# Nanobody design review: a ChrR Cupin-like domain target

The target is the ChrR Cupin-like domain protein from Gammaproteobacteria.

Target sequence: MIIPFMKENIKWSKTPFSGVEFCWLSEKTENGRTAILKFDDHAELPLHNHPGWEQIYVLEGRLQINSEIYKTNDFALIEGKTDHSILALEPSKYITISQIEGVNIIE

Starting nanobody, numbered sequentially along the chain: EVQLVESGGGLVQPGGSLRLSCTASGMRTRYNMMGWYRQAPGNQRELAATILSSGDTDYADSVKGRFTISRDKNTVYLQMNSLKPEDTAVYYCHLDLGFGFYDENGYWGQGTQVTVSS

A model of the two together, with the target as the first chain:
């Protein structure tokens, strides 16, 4: 069974972070869930972690994840419970797959 | 533990005003979305207004220009002006600690009745 999601159906949902919005591309399954995120210039996610792994594939722009800069077509696997922050160095978008839903913000 | 304390509902005549408040406590982070949803009898719960911890706001079309959401740290206020009978509903405070993503990190208040009638 193929469950399609066409780009015309993207509807951006707000996050608590100015300039960061998302859209779920898939429903939750035992194999994770996929979202697309968009960041305005210099928008950011603070230091946080997730209970499971996260996979990030950059679609456009430039994003700093911790100490490394990721550009179009770059990829990161973030293991579960790994602290990370994300800063857009220009308007950016990425696909993320999260193994397990949930977030812990580090303050 | 996270707690939400709502107040401010009541009975008012059409054209009147009410102010709702909701205070969130027990959170371990300052990053959140808070807002008000409402549910009229026989209807599904619908968003009325949201406010981010950054101060950014958003409103349902049905209340835009009449309702104003604001916050002072962890207390959120909904100023409801020019009230109409259609605004009659139970109003629920909502707190999202899951980045907007994760419903399991969301919390709801007990609800407060707002009734607009002659």
């Amino acid at each position: 069974m193929i469950i399609p999601f066409m780009k015309e159906n993207i509807k951006w949902s707000k996050t608590p972070f100015s300039g960061v919005e998302f859209c779920w591309l898939s429903e939750k399954t035992e194999n994770g869930r996929t979202a697309i995120l968009k960041f305005d210039d210099h928008a950011e996610l603070p230091l946080h972690n997730h209970p499971g792994w996260e996979q990030i594939y950059v679609l456009e722009g430039r994003l700093q994840i911790n100490s490394e800069i990721y550009k179009t077509n770059d990829f990161a696997l973030i293991e579960g419970k790994t602290d990370h922050s994300i800063l857009a160095l220009e308007p950016s978008k990425y696909i993320t797959i999260s193994q397990i839903e949930g977030v812990n913000i580090i303050e | 533990e996270v707690q939400l304390v709502e107040s401010g509902g009541g009975l008012v005549q059409p054209g009147g005003s009410l102010r709702l408040s909701c205070t969130a406590s027990g959170m371990r982070t300052r990053y959140n979305m808070m807002g008000w949803y409402r549910q009229a009898p026989g209807n599904q719960r619908e968003l009325a207004a949201t406010i981010l911890s950054s101060g950014d706001t958003d409103y349902a079309d049905s209340v835009k220009g009449r309702f104003t959401i604001s916050r002072d740290k962890n207390t959120v206020y909904l100023q409801m002006n020019s009230l109409k009978p259609e605004d009659t509903a139970v109003y629920y405070c909502h707190l999202d600690l899951g980045f907007g993503f994760y419903d399991e990190n969301g919390y709801w208040g007990q609800g407060t009745q707002v009734t607009v009638s002659s």

All structures and binding outcomes here are computed predictions, not measurements.

## The CDR3 stem and the target's Pro16 loop

Trial 1 makes the binder replacement Leu97Val in CDR3, and the predicted consequence is stronger binding. Leucine only grazes target Val103, and valine only grazes target Ile105. Elsewhere, binder Asn105 gains a hydrogen bond to the backbone of target Val103, while binder Arg30 loses its salt bridge to target Glu107 and binder Met33 leaves target Lys14. The benefit may be indirect, with the shorter, beta-branched side chain helping to position the loop. This variant becomes the working design.

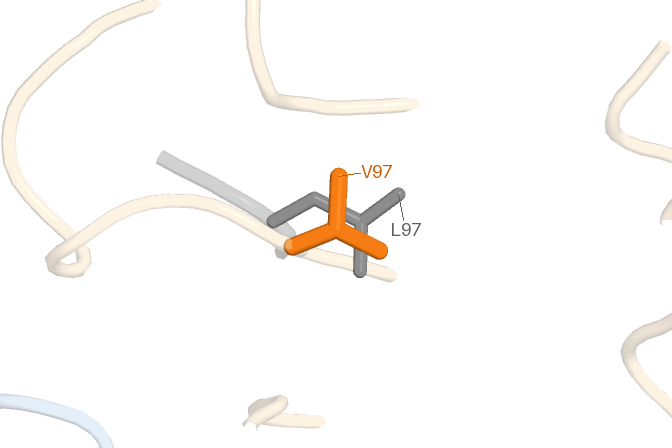
Leu97Val, with the old side chain gray and the new one orange; target residues, blue in close-ups, are too distant to be drawn here. Only one of the repeated predictions is pictured each time, with dashes for its possible hydrogen bonds; only those that persist from model to model count as bonds in the text.

In trial 2, what Tyr31Lys does is reduce predicted binding. This CDR1 tyrosine rests against target Phe17 and Pro46, whereas the lysine variant cannot be placed reliably. A flexible, charged chain is probably a poor partner for those two nonpolar rings. Tyrosine stays.

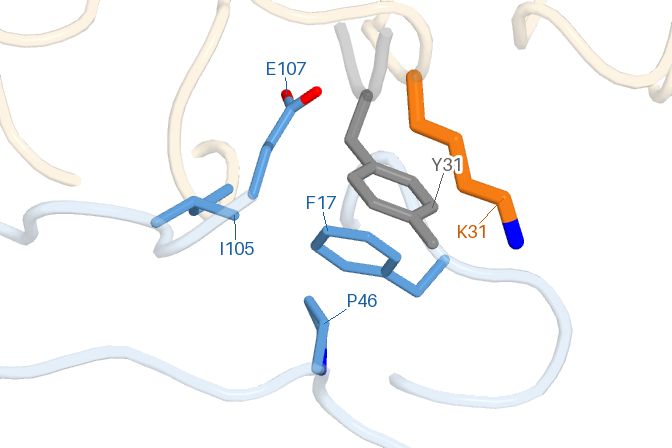
Tyr31Lys with target Phe17, Pro46, Ile105 and Glu107.

Trial 3 combines Leu52Asp in CDR2 with Gly100Leu in CDR3, and against the working design the variant is predicted to be a far weaker binder. Binder Leu52 lies on target Pro16, and binder Gly100 brushes target Pro16 and Phe22. The variant has no dependable pose. Charge on a nonpolar patch or bulk in a tight spot could each hurt, but this trial cannot separate them. Neither is kept.

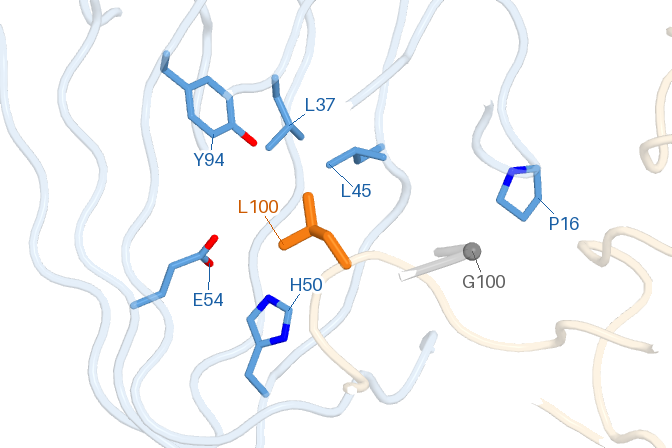
Gly100Leu, laid onto the earlier design's pose, with target Pro16, Leu37, Leu45, His50, Glu54 and Tyr94.

With Leu52Phe in trial 4, predicted affinity decreases. The ring extends leucine's contact with target Pro16 to Phe17 and Ser18, and CDR1 gains contacts with target Lys14 and Glu107. However, binder Tyr102 comes away from target Trp24, Glu101 and Gly102. Accommodating the ring may cost more in CDR3 than it earns locally, and leucine is retained.

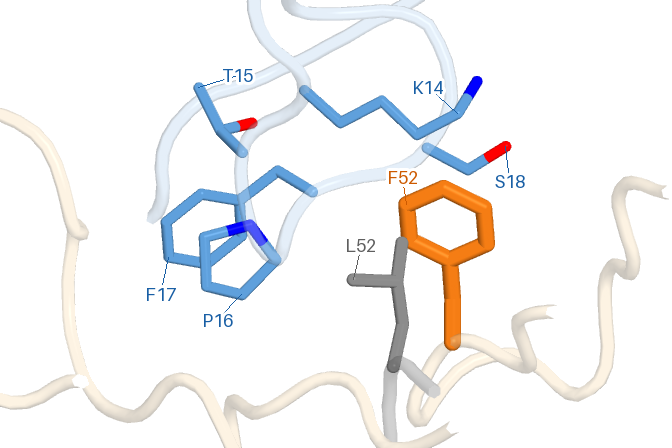
Leu52Phe beside the target loop from Lys14 to Ser18.

## The Asp40 edge and the Phe22–Trp24 surface of the target

Trial 5 pairs Asp56Arg in CDR2 with Phe101Pro in CDR3, and the modelled consequence is much stronger binding. Binder Arg56 keeps aspartate's hydrogen bond to target Ser18, packs against that serine and adds a salt bridge to target Asp40. Binder Pro101 keeps phenylalanine's contacts with target Phe22 and Trp24 and also meets Ala35 and Leu37.

The pose shifts as well. The binder's Arg30 and Met33 regain target Glu107 and Lys14 respectively, its Leu52 reaches target Ser18, and its Tyr102 loses packing against target Trp24, Glu101 and Gly102. A positive charge plausibly suits the acidic edge, and a compact, rigid ring may suit the hydrophobic strands, but neither replacement can be credited alone. Both enter the working design.

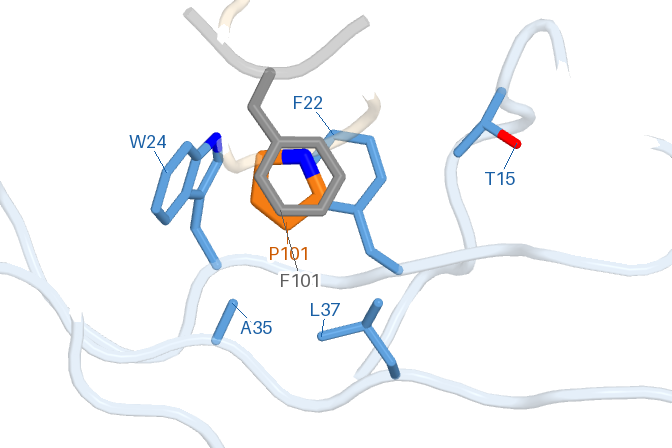
Phe101Pro with target Thr15, Phe22, Trp24, Ala35 and Leu37.

## CDR1 and CDR3 around target Phe17

What Tyr31Phe does in trial 6 is sharply reduce predicted binding. The tyrosine now sits against target Phe17, Pro46 and Ile105, and removing just its hydroxyl leaves the pose uncertain. No hydrogen bond from that hydroxyl to the target is seen, so the contacts do not explain the loss. The replacement is dropped.

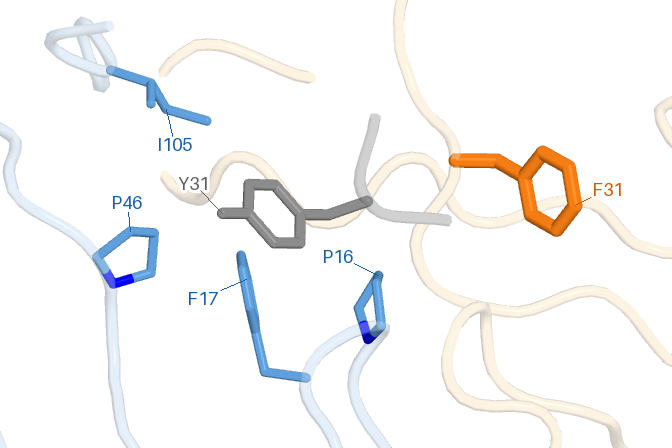
Tyr31Phe, laid onto the earlier design's pose, with target Pro16, Phe17, Pro46 and Ile105.

The Tyr31Pro variant of trial 7, set against the working design, is computed to bind far more weakly. No trustworthy pose emerges. Proline removes the aromatic ring that meets target Phe17, Pro46 and Ile105, and its restricted backbone may also distort CDR1. Tyrosine again stays.

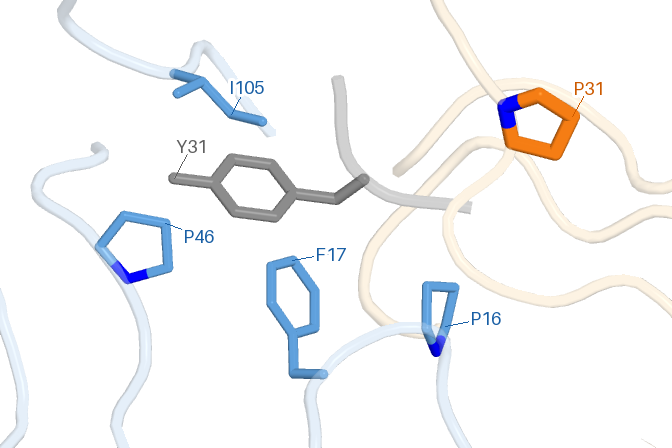
Tyr31Pro, overlaid on the earlier design's pose, with target Pro16, Phe17, Pro46 and Ile105.

In trial 8, with Gly100Leu alone, predicted affinity falls steeply. Glycine makes only glancing contact with target Thr15 and Phe22, yet the leucine variant finds no reliable placement. The loop may need glycine's backbone freedom or lack room for a side chain. This replacement could account for trial 3, although the working design has since changed, and it is not kept.

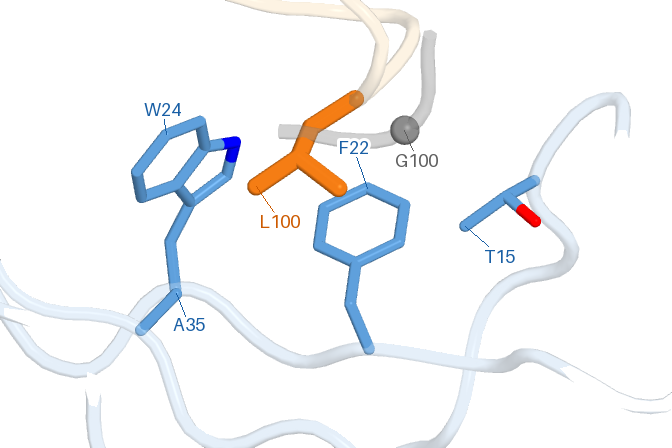
Gly100Leu with target Thr15, Phe22, Trp24 and Ala35.

Trial 9 makes Thr29Ser in CDR1, with strengthened binding as the predicted consequence. In the starting design this threonine touches target Ile105 and hydrogen-bonds to Glu107, but by now it has no persistent target contact, and neither does serine. The contacts do not reveal why losing a methyl group helps. Ser29 is carried into the working design.

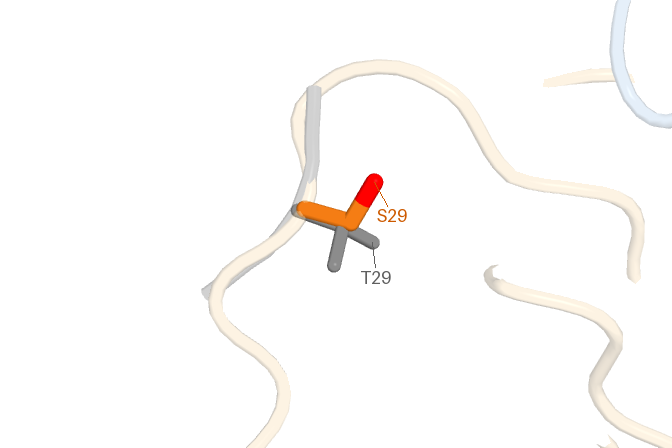
Thr29Ser, with no target residue near enough to be drawn.

In trial 10, what Phe99Leu does is greatly reduce expected binding. This CDR3 ring nestles among target Phe17, Leu45, Pro46, His48, Val103 and Ile105, and with leucine the pose becomes uncertain. Hydrophobicity alone seems insufficient, since this pocket probably needs a broad, flat ring. Phenylalanine remains.

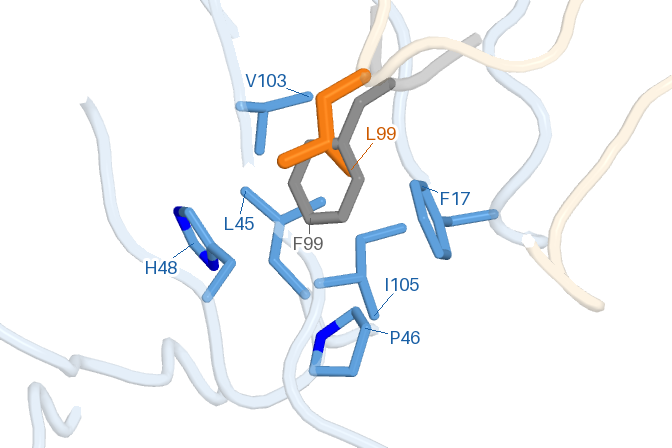
Phe99Leu among target Phe17, Leu45, Pro46, His48, Val103 and Ile105.

## The target's Pro16 rim and Glu54 pocket

Compared with the working design, the Asp96Ile variant of trial 11 is predicted to be a much weaker binder. The aspartate, near the start of CDR3, lies against target Pro16. Isoleucine might seem a natural partner for proline, but the variant cannot be confidently positioned. Aspartate may help shape the loop, a role its target contact would not show. It is retained.

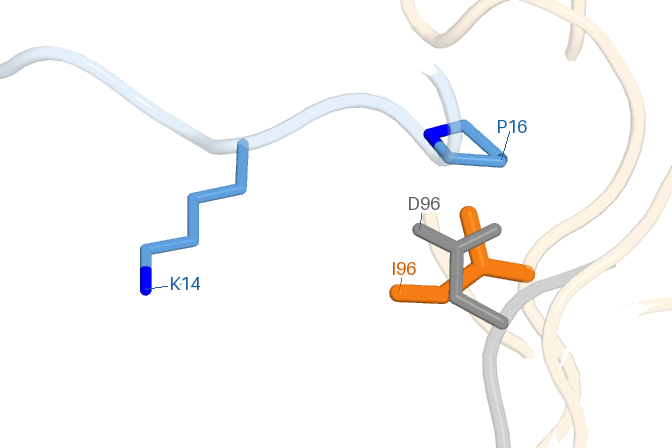
Asp96Ile with target Lys14 and Pro16.

With Tyr102Phe in trial 12, computed affinity drops sharply. This CDR3 tyrosine packs against target His50, Glu54 and Thr96 and hydrogen-bonds to target Glu54 and Tyr94. Phenylalanine preserves that packing and a backbone hydrogen bond with target Gly102, even adding target Ser98, but loses the bonds to Glu54 and Tyr94. The hydroxyl therefore appears important for satisfying these polar groups, and tyrosine stays.

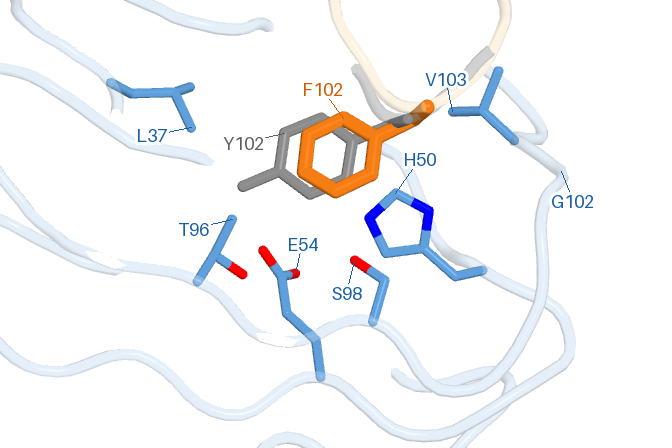
Tyr102Phe with target His50, Glu54, Thr96, Ser98 and Gly102.

Trial 13 combines Asp96Glu and Glu104Gly in CDR3, and the predicted consequence is greatly weakened binding. Beforehand, binder Asp96 touches target Pro16, while binder Glu104 both packs against and hydrogen-bonds to target Trp24. Afterwards there is no reliable pose. The longer acid may fit poorly, or glycine may forfeit the tryptophan contact and loosen the loop. The causes are inseparable here, and both replacements are dropped.

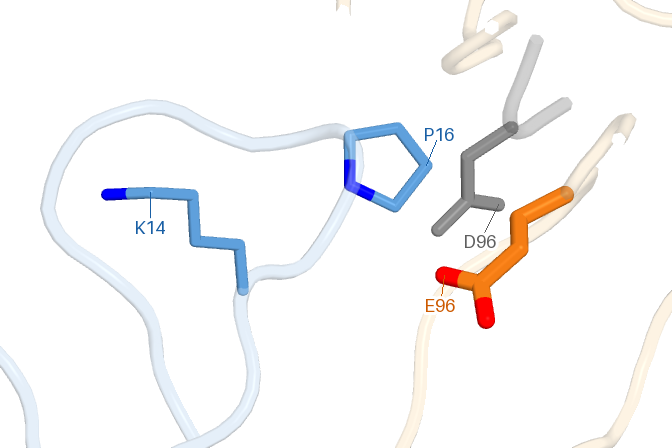
Asp96Glu with target Lys14 and Pro16.

What Leu52Trp does in trial 14 is cut modelled binding severely. Leucine contacts target Pro16 and Ser18, whereas tryptophan keeps only Pro16, and binder Asp58 loses its packing against target Lys14. Together with Leu52Phe, this suggests that large aromatics here disturb how the binder sits. Leucine remains.

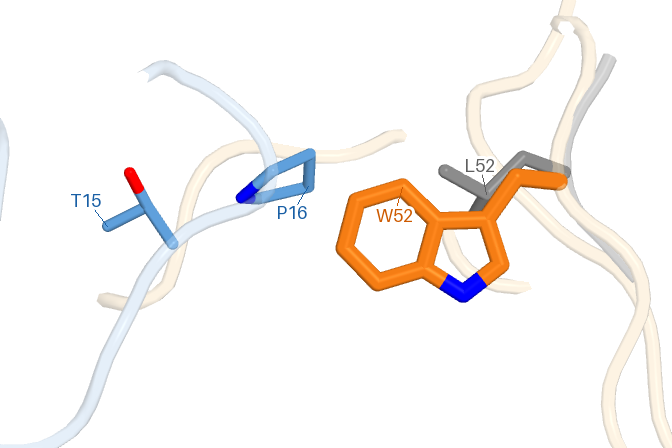
Leu52Trp, with the old binder laid onto the new pose, beside target Thr15 and Pro16.

## The CDR3 tip against the target's strands

The Tyr102Leu variant of trial 15 is expected to bind far more weakly than the working design. Leucine still touches target His50 and Glu54 and keeps the backbone bond with target Gly102. It loses tyrosine's packing against target Thr96 and the hydrogen bonds to Glu54 and Tyr94. As with phenylalanine, a purely nonpolar side chain seems ill suited to this pocket, and it is not adopted.

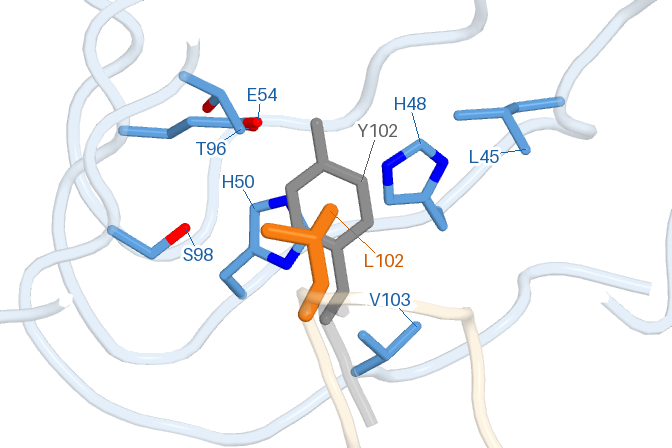
Tyr102Leu with target Leu45, His48, His50, Glu54 and Thr96.

With Ser54Asp and Pro101Tyr together in trial 16, predicted affinity decreases greatly. In CDR2, binder Ser54 has no lasting target contact, and aspartate merely skims target Ser18. Binder Tyr101 keeps proline's contacts with target Phe22, Trp24 and Leu37 but loses Ala35. Its neighbours also slip: binder Phe99 leaves target Pro46, and binder Tyr102 loses its bond to target Tyr94 and its packing against Thr96. The larger ring may unseat the CDR3 tip, though an effect of the aspartate cannot be excluded. Neither is kept.

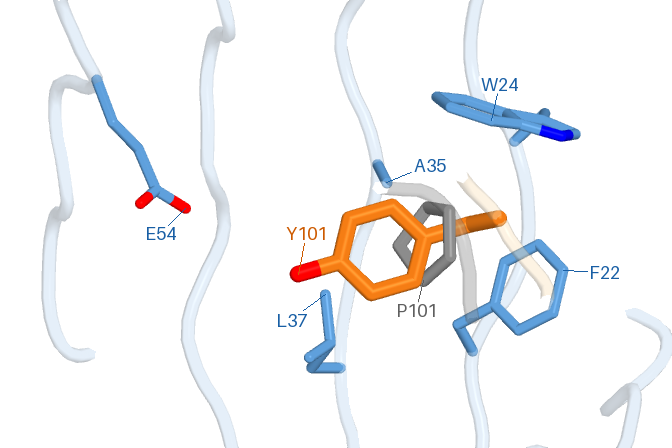
Pro101Tyr with target Phe22, Trp24, Ala35, Leu37 and Glu54.

Trial 17 pairs Pro101Arg with Tyr102Leu, and the computed consequence is much weaker binding. The variant yields no dependable pose. It puts a charge where proline meets target Phe22, Trp24, Ala35 and Leu37, and removes the hydroxyl that bonds to target Glu54 and Tyr94. Since Tyr102Leu alone is already very damaging, arginine's own effect is unknown. The working design is unchanged.

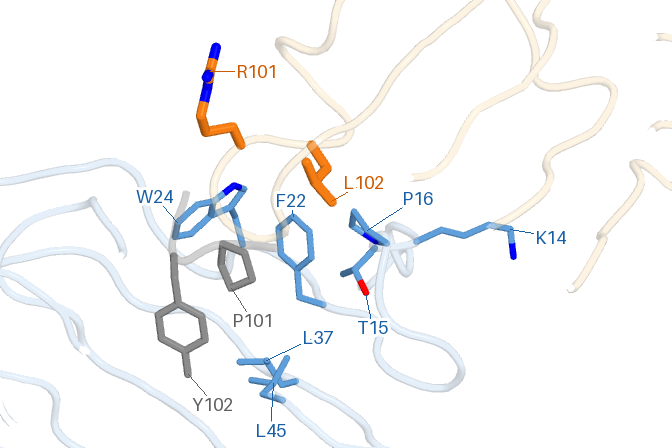
Pro101Arg and Tyr102Leu, laid onto the earlier design's pose, with target Pro16, Phe22, Trp24, Leu37 and Leu45.

## The whole interface

The best design overall carries Thr29Ser, Asp56Arg, Leu97Val and Phe101Pro. It is predicted to bind far more strongly than the starting nanobody, and its interface is modelled with confidence.

Final sequence: EVQLVESGGGLVQPGGSLRLSCTASGMRSRYNMMGWYRQAPGNQRELAATILSSGRTDYADSVKGRFTISRDKNTVYLQMNSLKPEDTAVYYCHLDVGFGPYDENGYWGQGTQVTVSS

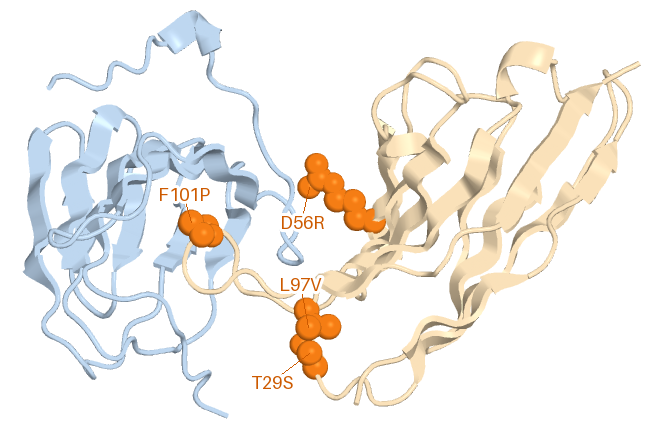
The final complex, with the target pale blue, the binder pale orange and side chains that differ from the start as orange spheres.

The predictions favor a binder anchored by its CDR3 tip. That means an aromatic Phe99 in the pocket around target Phe17 and His48, a glycine at binder position 100, and a Tyr102 whose hydroxyl reaches target Glu54 and Tyr94. They also favor a compact Pro101 on the target's hydrophobic strands and a positive Arg56 beside target Asp40, although that gain is seen only for the pair.

Around this core, the predictions prefer the binder to have tyrosine at 31, a moderately sized leucine at 52, aspartate at 96, and the smaller serine and valine at 29 and 97. Binder Glu104 looks worth keeping against target Trp24, though it is never tested alone. They argue against large aromatics at binder position 52, bulk at 100, losing the ring at 99, and removing the hydroxyl from either Tyr31 or Tyr102.